# Side-chain swaps in a minibinder against a Nitrospirota BFN domain-containing protein

Target, a BFN domain-containing protein from Nitrospirota (possibly one domain of it): MITQMHVKGLMFDPYNNAYIVILRDEDQAEMLPIWVGKAEASSISLALENVAPPRPMTHDFMKSYLDAFNAKVISVVITDLNENTYFAKVHMTYEDSEYTVDSRPSDAIALALRSQAPIFASESVIRKQSSDELEQWLENLKPEDFGKLDS

Starting binder, 66 residues: SNAMAKYVKFALIALISDDEKLRKEGLDILRELRDSKDERYRRLYRLAVRVAKKQFGFTDEDLKIQ

Structure prediction before any mutation:
């Protein structure tokens, strides 16, 4: 099962020197925060604001490359690994065949926004956003546990 | 290691920041959890508030709770 998500915004996390991309479903019941680097956040922000830089940046070039071959991005799916490292799959069509490309979530999101393609999250990612293990971890937090957040 | 765990932890640490903008962001995250249509996130809100009060000494006023 997969759930469609929308980018609701970005915020800066100074403790990890990174940006948090906030994804929500249509009903705003599910939340998926994703930490990305500054360059990736800038790319996503430009796409959200529909701002064209003076020269095409990496994700603009990637989109143009796909367009030159008449490849179409159909959707992207964000999923999780056992060590909580997120990855994504970009689903595309080319000459009536379907192809799937492995991607970082940030690159997949940036490309999906430029392609006006839907962004999805897998059930495994969604289920991990609220669990007994998470609640136990939060309950055991202490002031000395606060430092820079891990990526 | 869970993304929501990291997000809630960020919110809690932002509340103790000397930076008012970060404190506001932390409060906004907590409010988003509180106002969620999903009970799972409302439960996370209640847990986060309990941790903030019990482990960090925050008051209802600090957390903007009536």
């Amino acid at each position: 099962m997969i759930t469609q998500m929308h980018v609701k915004g970005l915020m800066f996390d100074p403790y990890n020197n990174a940006y948090i991309v906030i994804l929500r479903d249509e009903d705003q019941a599910e939340m998926l925060p994703i930490w990305v680097g500054k360059a990736e956040a800038s790319s996503i922000s430009l796409a959200l604001e529909n701002v064209a830089p003076p020269r095409p940046m990496t994700h603009d070039f990637m989109k143009s490359y796909l367009d030159a071959f008449n490849a179409k991005v159909i959707s992207v799916v964000i999923t999780d690994l056992n060590e909580n490292t997120y990855f994504a799959k970009v689903h595309m069509t080319y000459e009536d065949s379907e192809y799937t490309v492995d991607s970082r979530p940030s690159d997949a999101i940036a490309l999906a926004l430029r392609s006006q393609a839907p962004i999805f999250a897998s059930e495994s990612v969604i289920r991990k956003q609220s669990s007994d293990e998470l609640e136990q971890w939060l309950e055991n937090l202490k002031p000395e546990d606060f430092g820079k957040l891990d990526s | 290691s869970n993304a929501m765990a990291k997000y809630v932890k960020f919110a809690l640490i932002a509340l103790i920041s000397d930076d008012e903008k970060l404190r506001k962001e932390g409060l906004d995250i907590l409010r988003e959890l509180r106002d969620s249509k999903d009970e799972r996130y409302r439960r996370l809100y209640r847990l986060a508030v309990r941790v903030a009060k019990k482990q960090f000494g925050f008051t209802d006023e600090d957390l903007k709770i009536q």

The site has two parts. The target's strands and nearby loops present Y15, I20, I22, M31, P33 and W35, with charged R24 and E30 alongside. Its largely helical C-terminal stretch adds L134, W137, L138 and F146, along with acidic E135 and E139. Binder helix 1 spans both parts, helix 2 meets the strand region, and helix 3 runs from target E30 to the C-terminal stretch.

Every binding outcome here is computed from predicted structures, and nothing is measured.

## Round 1: L33->Y

With L33->Y, predicted affinity falls sharply. Binder L33, in helix 2, rests against target M31, whereas the tyrosine variant has no reliable bound arrangement. A large ring with a hydroxyl may fit poorly in this nonpolar spot.

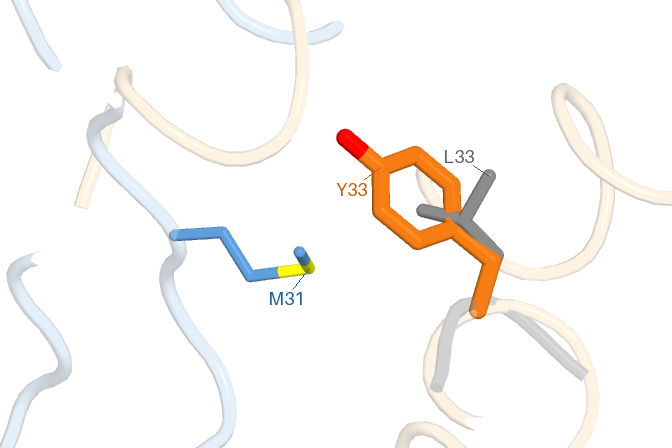
L33->Y beside target M31, overlaid on the earlier design's pose, with the old side chain gray, the new one orange and target residues blue. These views use one predicted model apiece and draw its polar contacts as dashes; only those that persist from model to model count as bonds in the text.

## Round 2: A5->W

Predicted affinity falls with A5->W. Binder A5, in helix 1, lies against target W137, and the variant cannot be placed with confidence. There is probably too little room for a second indole, and the starting design stays.

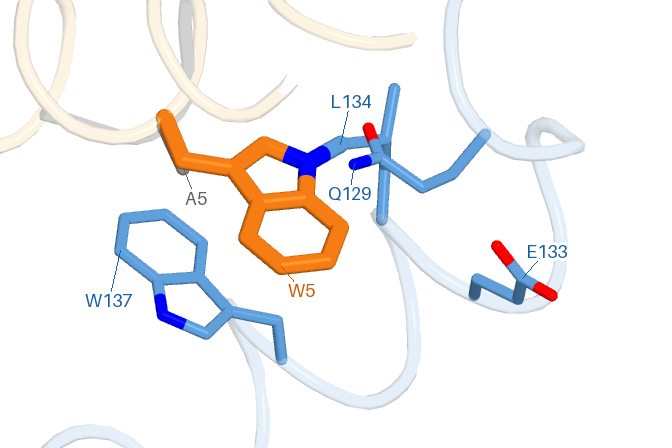
A5->W with target Q129, E133, L134 and W137.

## Round 3: I13->R

I13->R brings a large rise in predicted affinity. The isoleucine in binder helix 1 touches target Y15 and F146. Arginine keeps both contacts and hydrogen-bonds to the backbone of target F146, while its own backbone bonds to target Y15. Its long stem can cover aromatic rings while its tip donates hydrogen bonds, which plausibly explains the gain. The swap is carried forward.

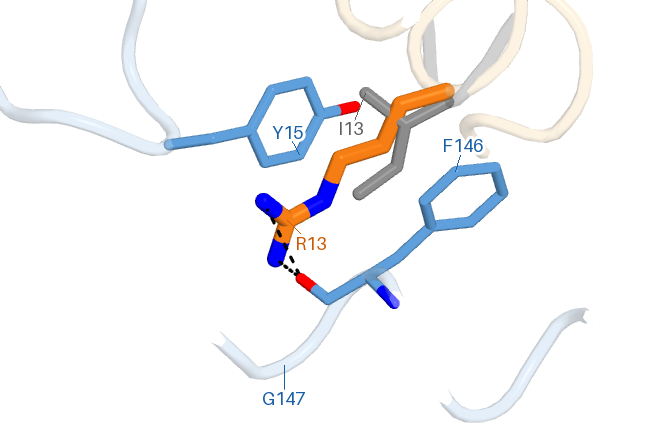
I13->R with target Y15, F146 and G147.

## Round 4: A3->L and E25->D

Together, A3->L and E25->D raise predicted affinity. In binder helix 1, A3 touches target P33 and Y86, and leucine extends that reach to target W35 and Q129. In helix 2, E25 only grazes target F12, whereas aspartate sits against target M11. Fuller coverage of a nonpolar patch is a likely benefit, but neither swap is tested alone. Both join the best design so far.

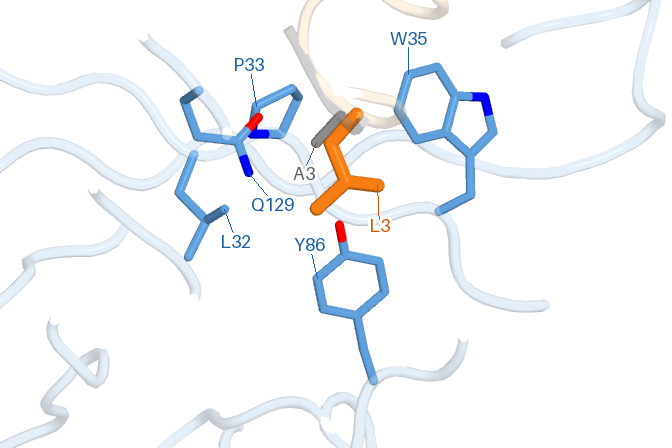
A3->L with target L32, P33, W35, Y86 and Q129.

## Round 5: Y7->W and R40->V

Predicted affinity drops when Y7->W is paired with R40->V. Binder Y7, in helix 1, covers target I20, I22, P33 and W35, and tryptophan adds target M11. In helix 3, valine gives up R40's salt bridge to target E30 and hydrogen bond to target S130. Binder M4 also loses target P33, so the larger ring may disturb its neighbours, though either swap could be responsible.

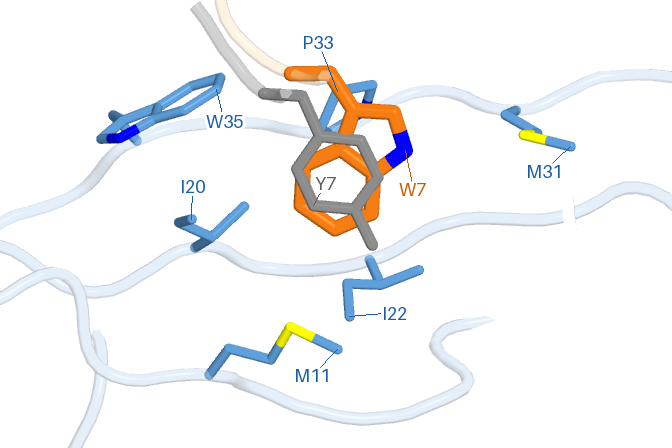
Y7->W with target M11, I20, I22, P33 and W35.

## Round 6: R13->P and Y41->F

R13->P with Y41->F sends predicted affinity steeply down. Proline still touches target Y15 and F146 but loses the hydrogen bond to the latter's backbone, and it may strain helix 1. In helix 3, phenylalanine stays against target E30 and M31 but lacks the hydroxyl for Y41's bond to that glutamate. The two costs cannot be separated.

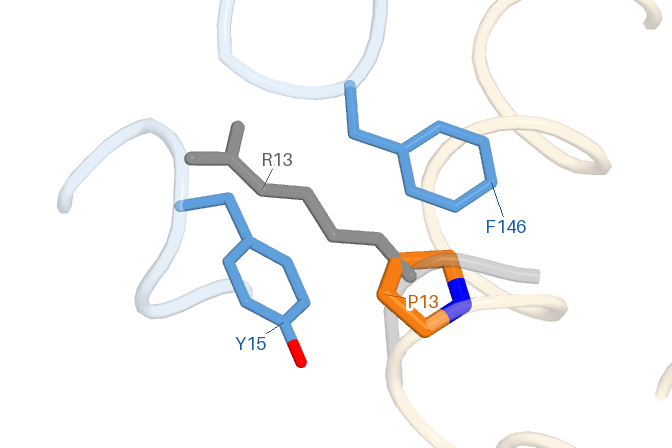
R13->P with target Y15 and F146.

## Round 7: L3->A and S17->F

The pair L3->A and S17->F lowers predicted affinity. Alanine keeps target P33 and Y86 but no longer reaches target W35 or Q129. At binder loop position 17, phenylalanine turns a marginal contact with target Y15 into a fuller one. The result fits a preference for leucine at position 3, without isolating it.

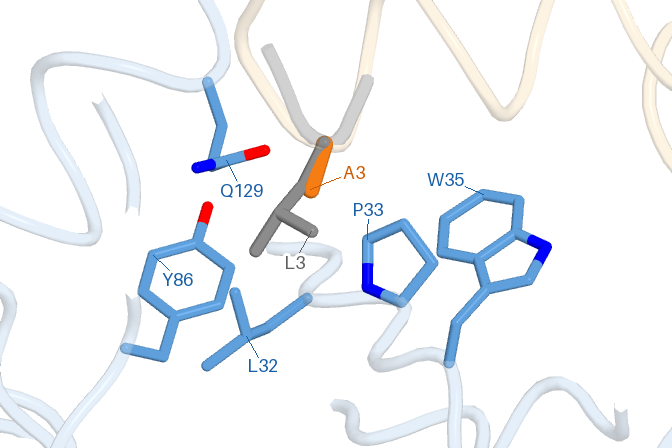
L3->A with target L32, P33, W35, Y86 and Q129.

## Round 8: E32->A

E32->A leaves predicted affinity about level. Binder helix 2 loses a salt bridge to target R24, but alanine meets target M31, and binder S36 and K37 pick up contacts around target A29. These may offset the loss, or the bridge may be worth little. The round 4 design remains the best so far.

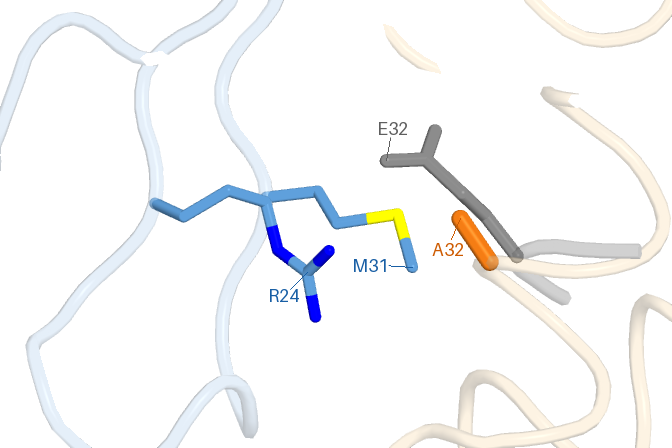
E32->A with target R24 and M31.

## Round 9: K37->R and R50->M

Predicted affinity holds steady with K37->R and R50->M. Either basic residue at binder loop position 37 only brushes target D27 and Q28. Methionine in helix 3 removes R50's salt bridge to target E139, suggesting that this charge pair contributes little. Neither swap is kept.

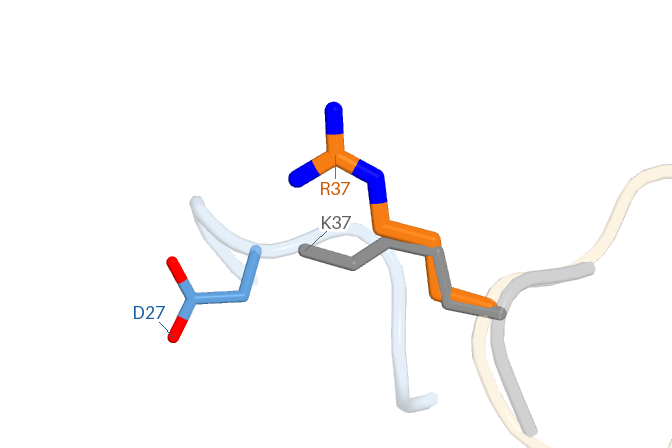
K37->R with target D27.

## Round 10: R13->N and R40->E

R13->N and R40->E make little difference to predicted affinity. Asparagine keeps target Y15 and F146, and bonds to the target backbone at G147 instead of F146. Glutamate trades target E30 and S130 for contact with target K128 and a hydrogen bond to target S131. Binder D38 gains a salt bridge to that lysine. One polar network seems to replace another, and the pair is not carried forward.

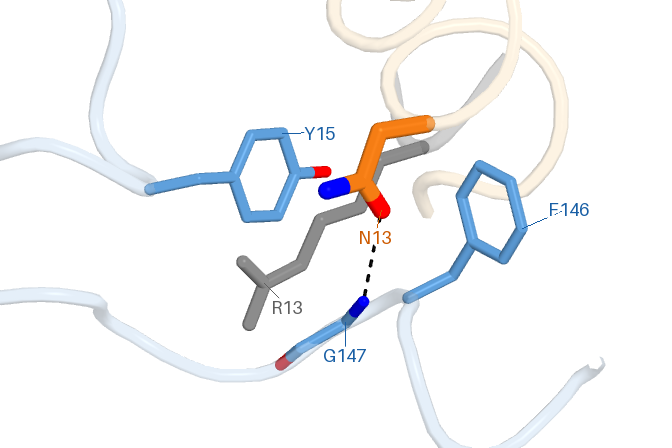
R13->N with target Y15, F146 and G147.

## Round 11: N2->L and R50->N

After N2->L and R50->N, predicted affinity is essentially unchanged. Near the binder's N-terminus, N2 hardly reaches target Y86, while leucine lies against target Q129, L134 and W137. Asparagine at position 50 loses the bridge to target E139. The effects may cancel or both be small, and neither swap is kept.

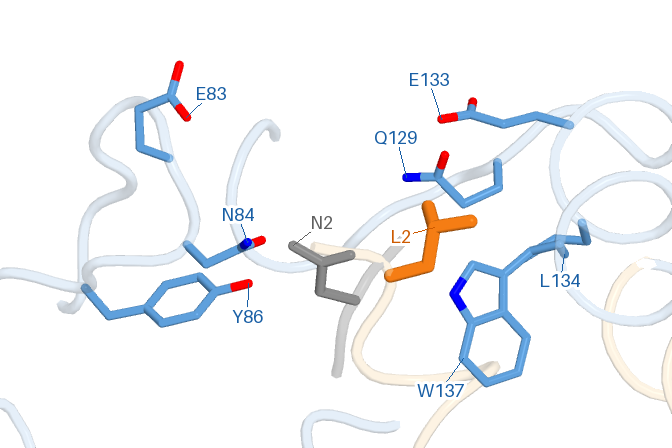
N2->L with target Y86, Q129, L134 and W137.

## Round 12: L47->V

Predicted affinity stays much the same with L47->V. The shorter side chain in binder helix 3 loses target E135 but retains target L138 and E139. A smaller nonpolar residue appears sufficient, though leucine stays in the design.

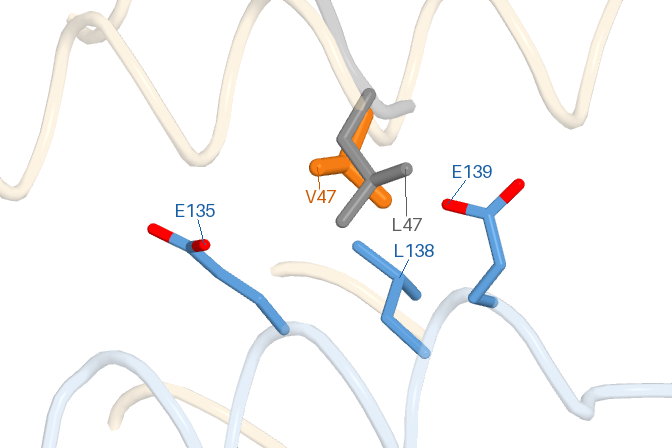
L47->V with target E135, L138 and E139.

## Round 13: A5->S and A14->I

Combining A5->S and A14->I reduces predicted affinity. Both sit in binder helix 1, where serine still touches target W137 and isoleucine makes fuller contact with target Y15 than alanine does. Binder R13, however, loses its hydrogen bonds to target Y15 and F146. Bulk next to the arginine may unsettle it, or serine may suit the helix and the indole less well.

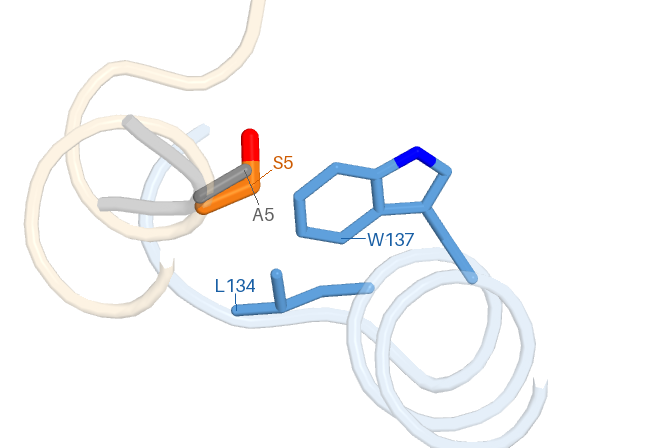
A5->S with target L134 and W137.

## Round 14: F10->M and R50->K

With F10->M and R50->K, predicted affinity declines. Binder F10, in helix 1, touches target D13, Y15 and I20, and methionine misses the last of these. Lysine at position 50 does not maintain the bridge to target E139. Because rounds 9 and 11 tolerate losing that bridge, the missing ring is the likelier cause.

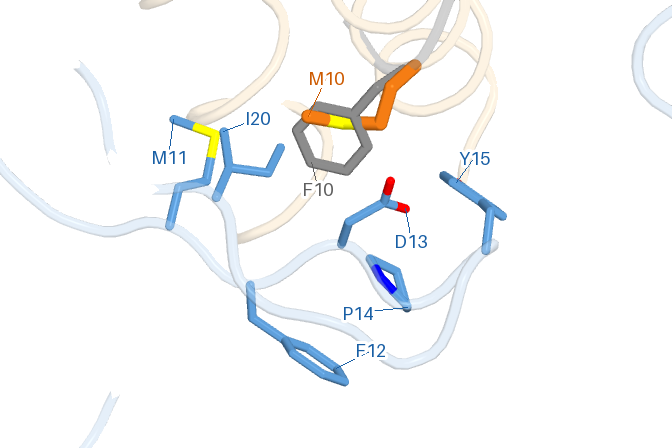
F10->M with target D13, Y15 and I20.

## Round 15: L33->H

L33->H makes predicted affinity fall. Histidine touches target M31 just as leucine does, so the contacts do not explain it. Taken with round 1, the result suggests that this methionine favors an aliphatic partner over a ring with polar atoms.

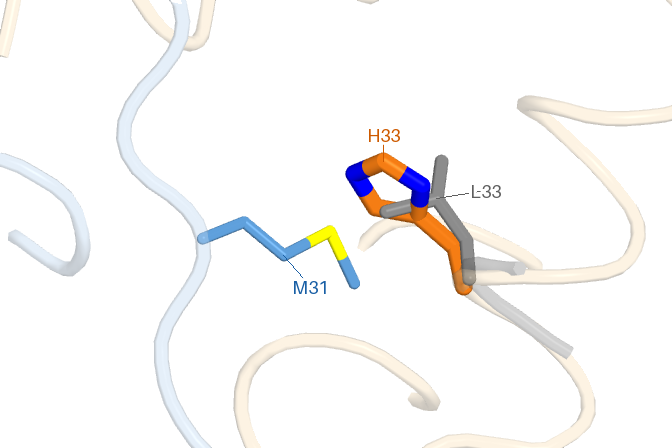
L33->H with target M31.

## Round 16: R13->V and L47->E

Predicted affinity goes down with R13->V and L47->E. Valine touches target Y15 and F146 without arginine's hydrogen bonds, much like the starting isoleucine. Glutamate stays against target E135 and L138 but puts a negative charge near target E139. Lost bonding and repulsion could each contribute.

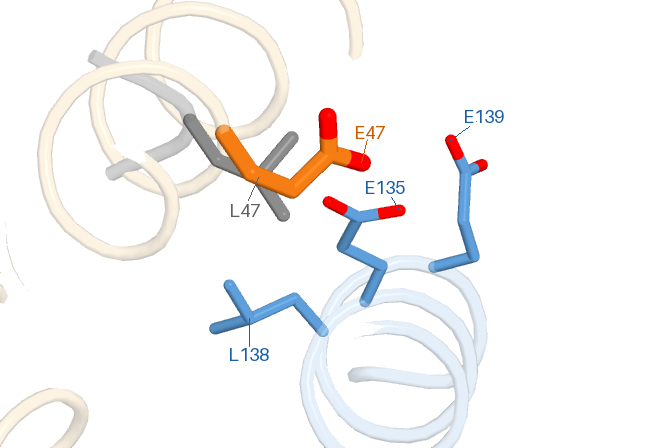
L47->E with target E135, L138 and E139.

## Round 17: Y7->Q and I29->R

Y7->Q and I29->R produce a large fall in predicted affinity. Before the swaps, binder Y7 covers the patch around target I20 and P33, and I29 in helix 2 rests on target M11. Afterwards, no dependable complex emerges. Both swaps put strongly polar groups where the target is nonpolar, a probable mismatch.

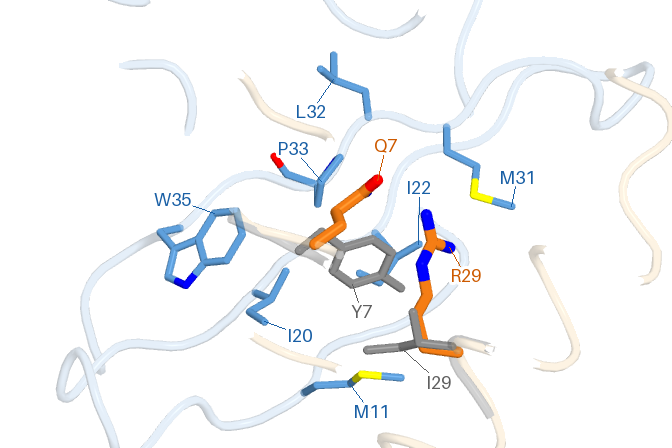
Y7->Q and I29->R overlaid on the earlier design's pose, with target M11, I20, I22, P33 and W35.

## Round 18: K6->A and Y7->H

Under K6->A and Y7->H, predicted affinity falls steeply. Binder K6 and Y7, neighbours in helix 1, both lean on target W35, and the variant's placement is uncertain. Alanine removes lysine's long stem, and histidine offers a smaller, more polar ring, so together they may leave this patch poorly covered.

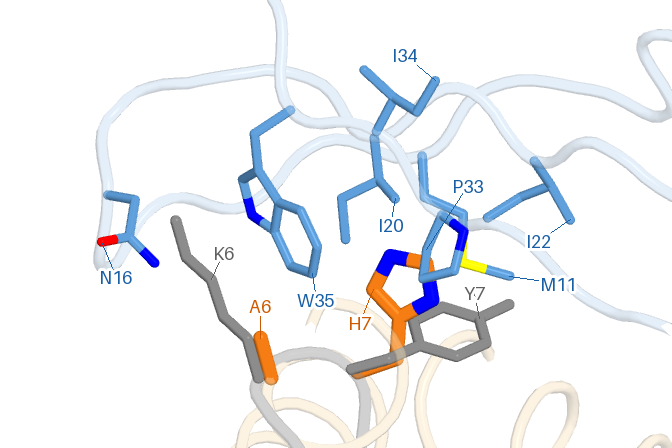
K6->A and Y7->H overlaid on the earlier design's pose, with target I20, I22, P33 and W35.

## Round 19: E32->D and R40->T

Predicted affinity rises with E32->D and R40->T. Binder E32 pairs with target R24, while aspartate bridges to both target K8 and R24. Threonine stays against target S130 but drops the hydrogen bond there and the bridge to target E30. Between the swaps, binder S36 and K37 gain hydrogen bonds to the backbones of target A29 and Q28, respectively. The shorter side chains may let this loop settle closer, though neither earns credit alone. Both are kept.

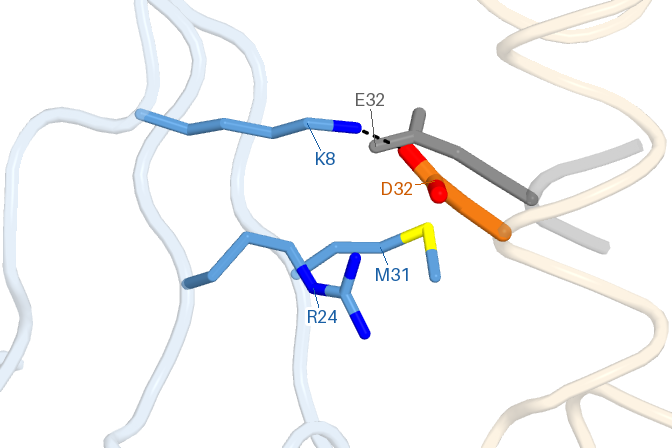
E32->D with target K8, R24 and M31.

## The design with A3->L, I13->R, E25->D, E32->D and R40->T

The round 19 design is the best overall, with predicted affinity far above that of the start and a confidently modelled interface.

Final binder: SNLMAKYVKFALRALISDDEKLRKDGLDILRDLRDSKDETYRRLYRLAVRVAKKQFGFTDEDLKIQ

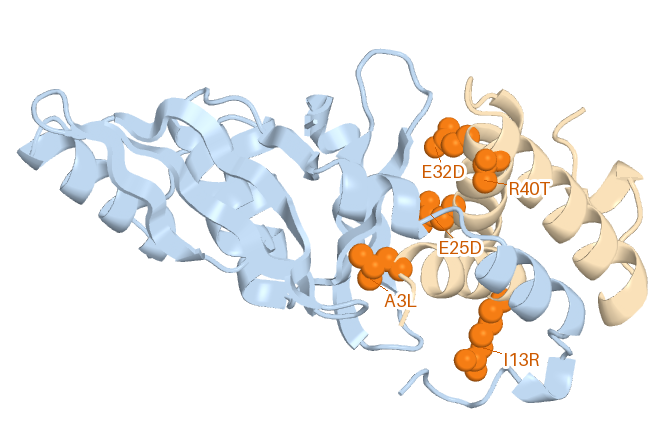
The final complex, with the target pale blue, the binder pale orange and side chains that differ from the start as orange spheres.

## What this target wants from a binder

The predictions favor a helix 1 that covers the target's nonpolar surfaces: binder L3, K6 and Y7 around target W35, F10 reaching target I20, and a small A5 against target W137. Except at position 5, the evidence comes from paired swaps.

At binder position 13, they favor a side chain that can both touch target Y15 and F146 and donate a hydrogen bond. Arginine has the clearest support, and asparagine is tolerated in one pair. The final model keeps arginine's ring contacts but not its hydrogen bonds, so this explanation remains tentative.

In helices 2 and 3, the favored pattern has aliphatic binder residues at 29, 33 and 47, facing target M11, M31 and L138, and Y41 bonding to target E30. Binder D25 fares well alongside L3, as does D32, near target K8 and R24, alongside T40. The starting salt bridges from binder positions 32, 40 and 50 appear dispensable.

The predictions argue against tryptophan at binder position 5 and tyrosine or histidine at 33. Less directly, they disfavor replacing Y7 or F10, proline or valine at 13, arginine at 29, and an acid at 47 beside target E139.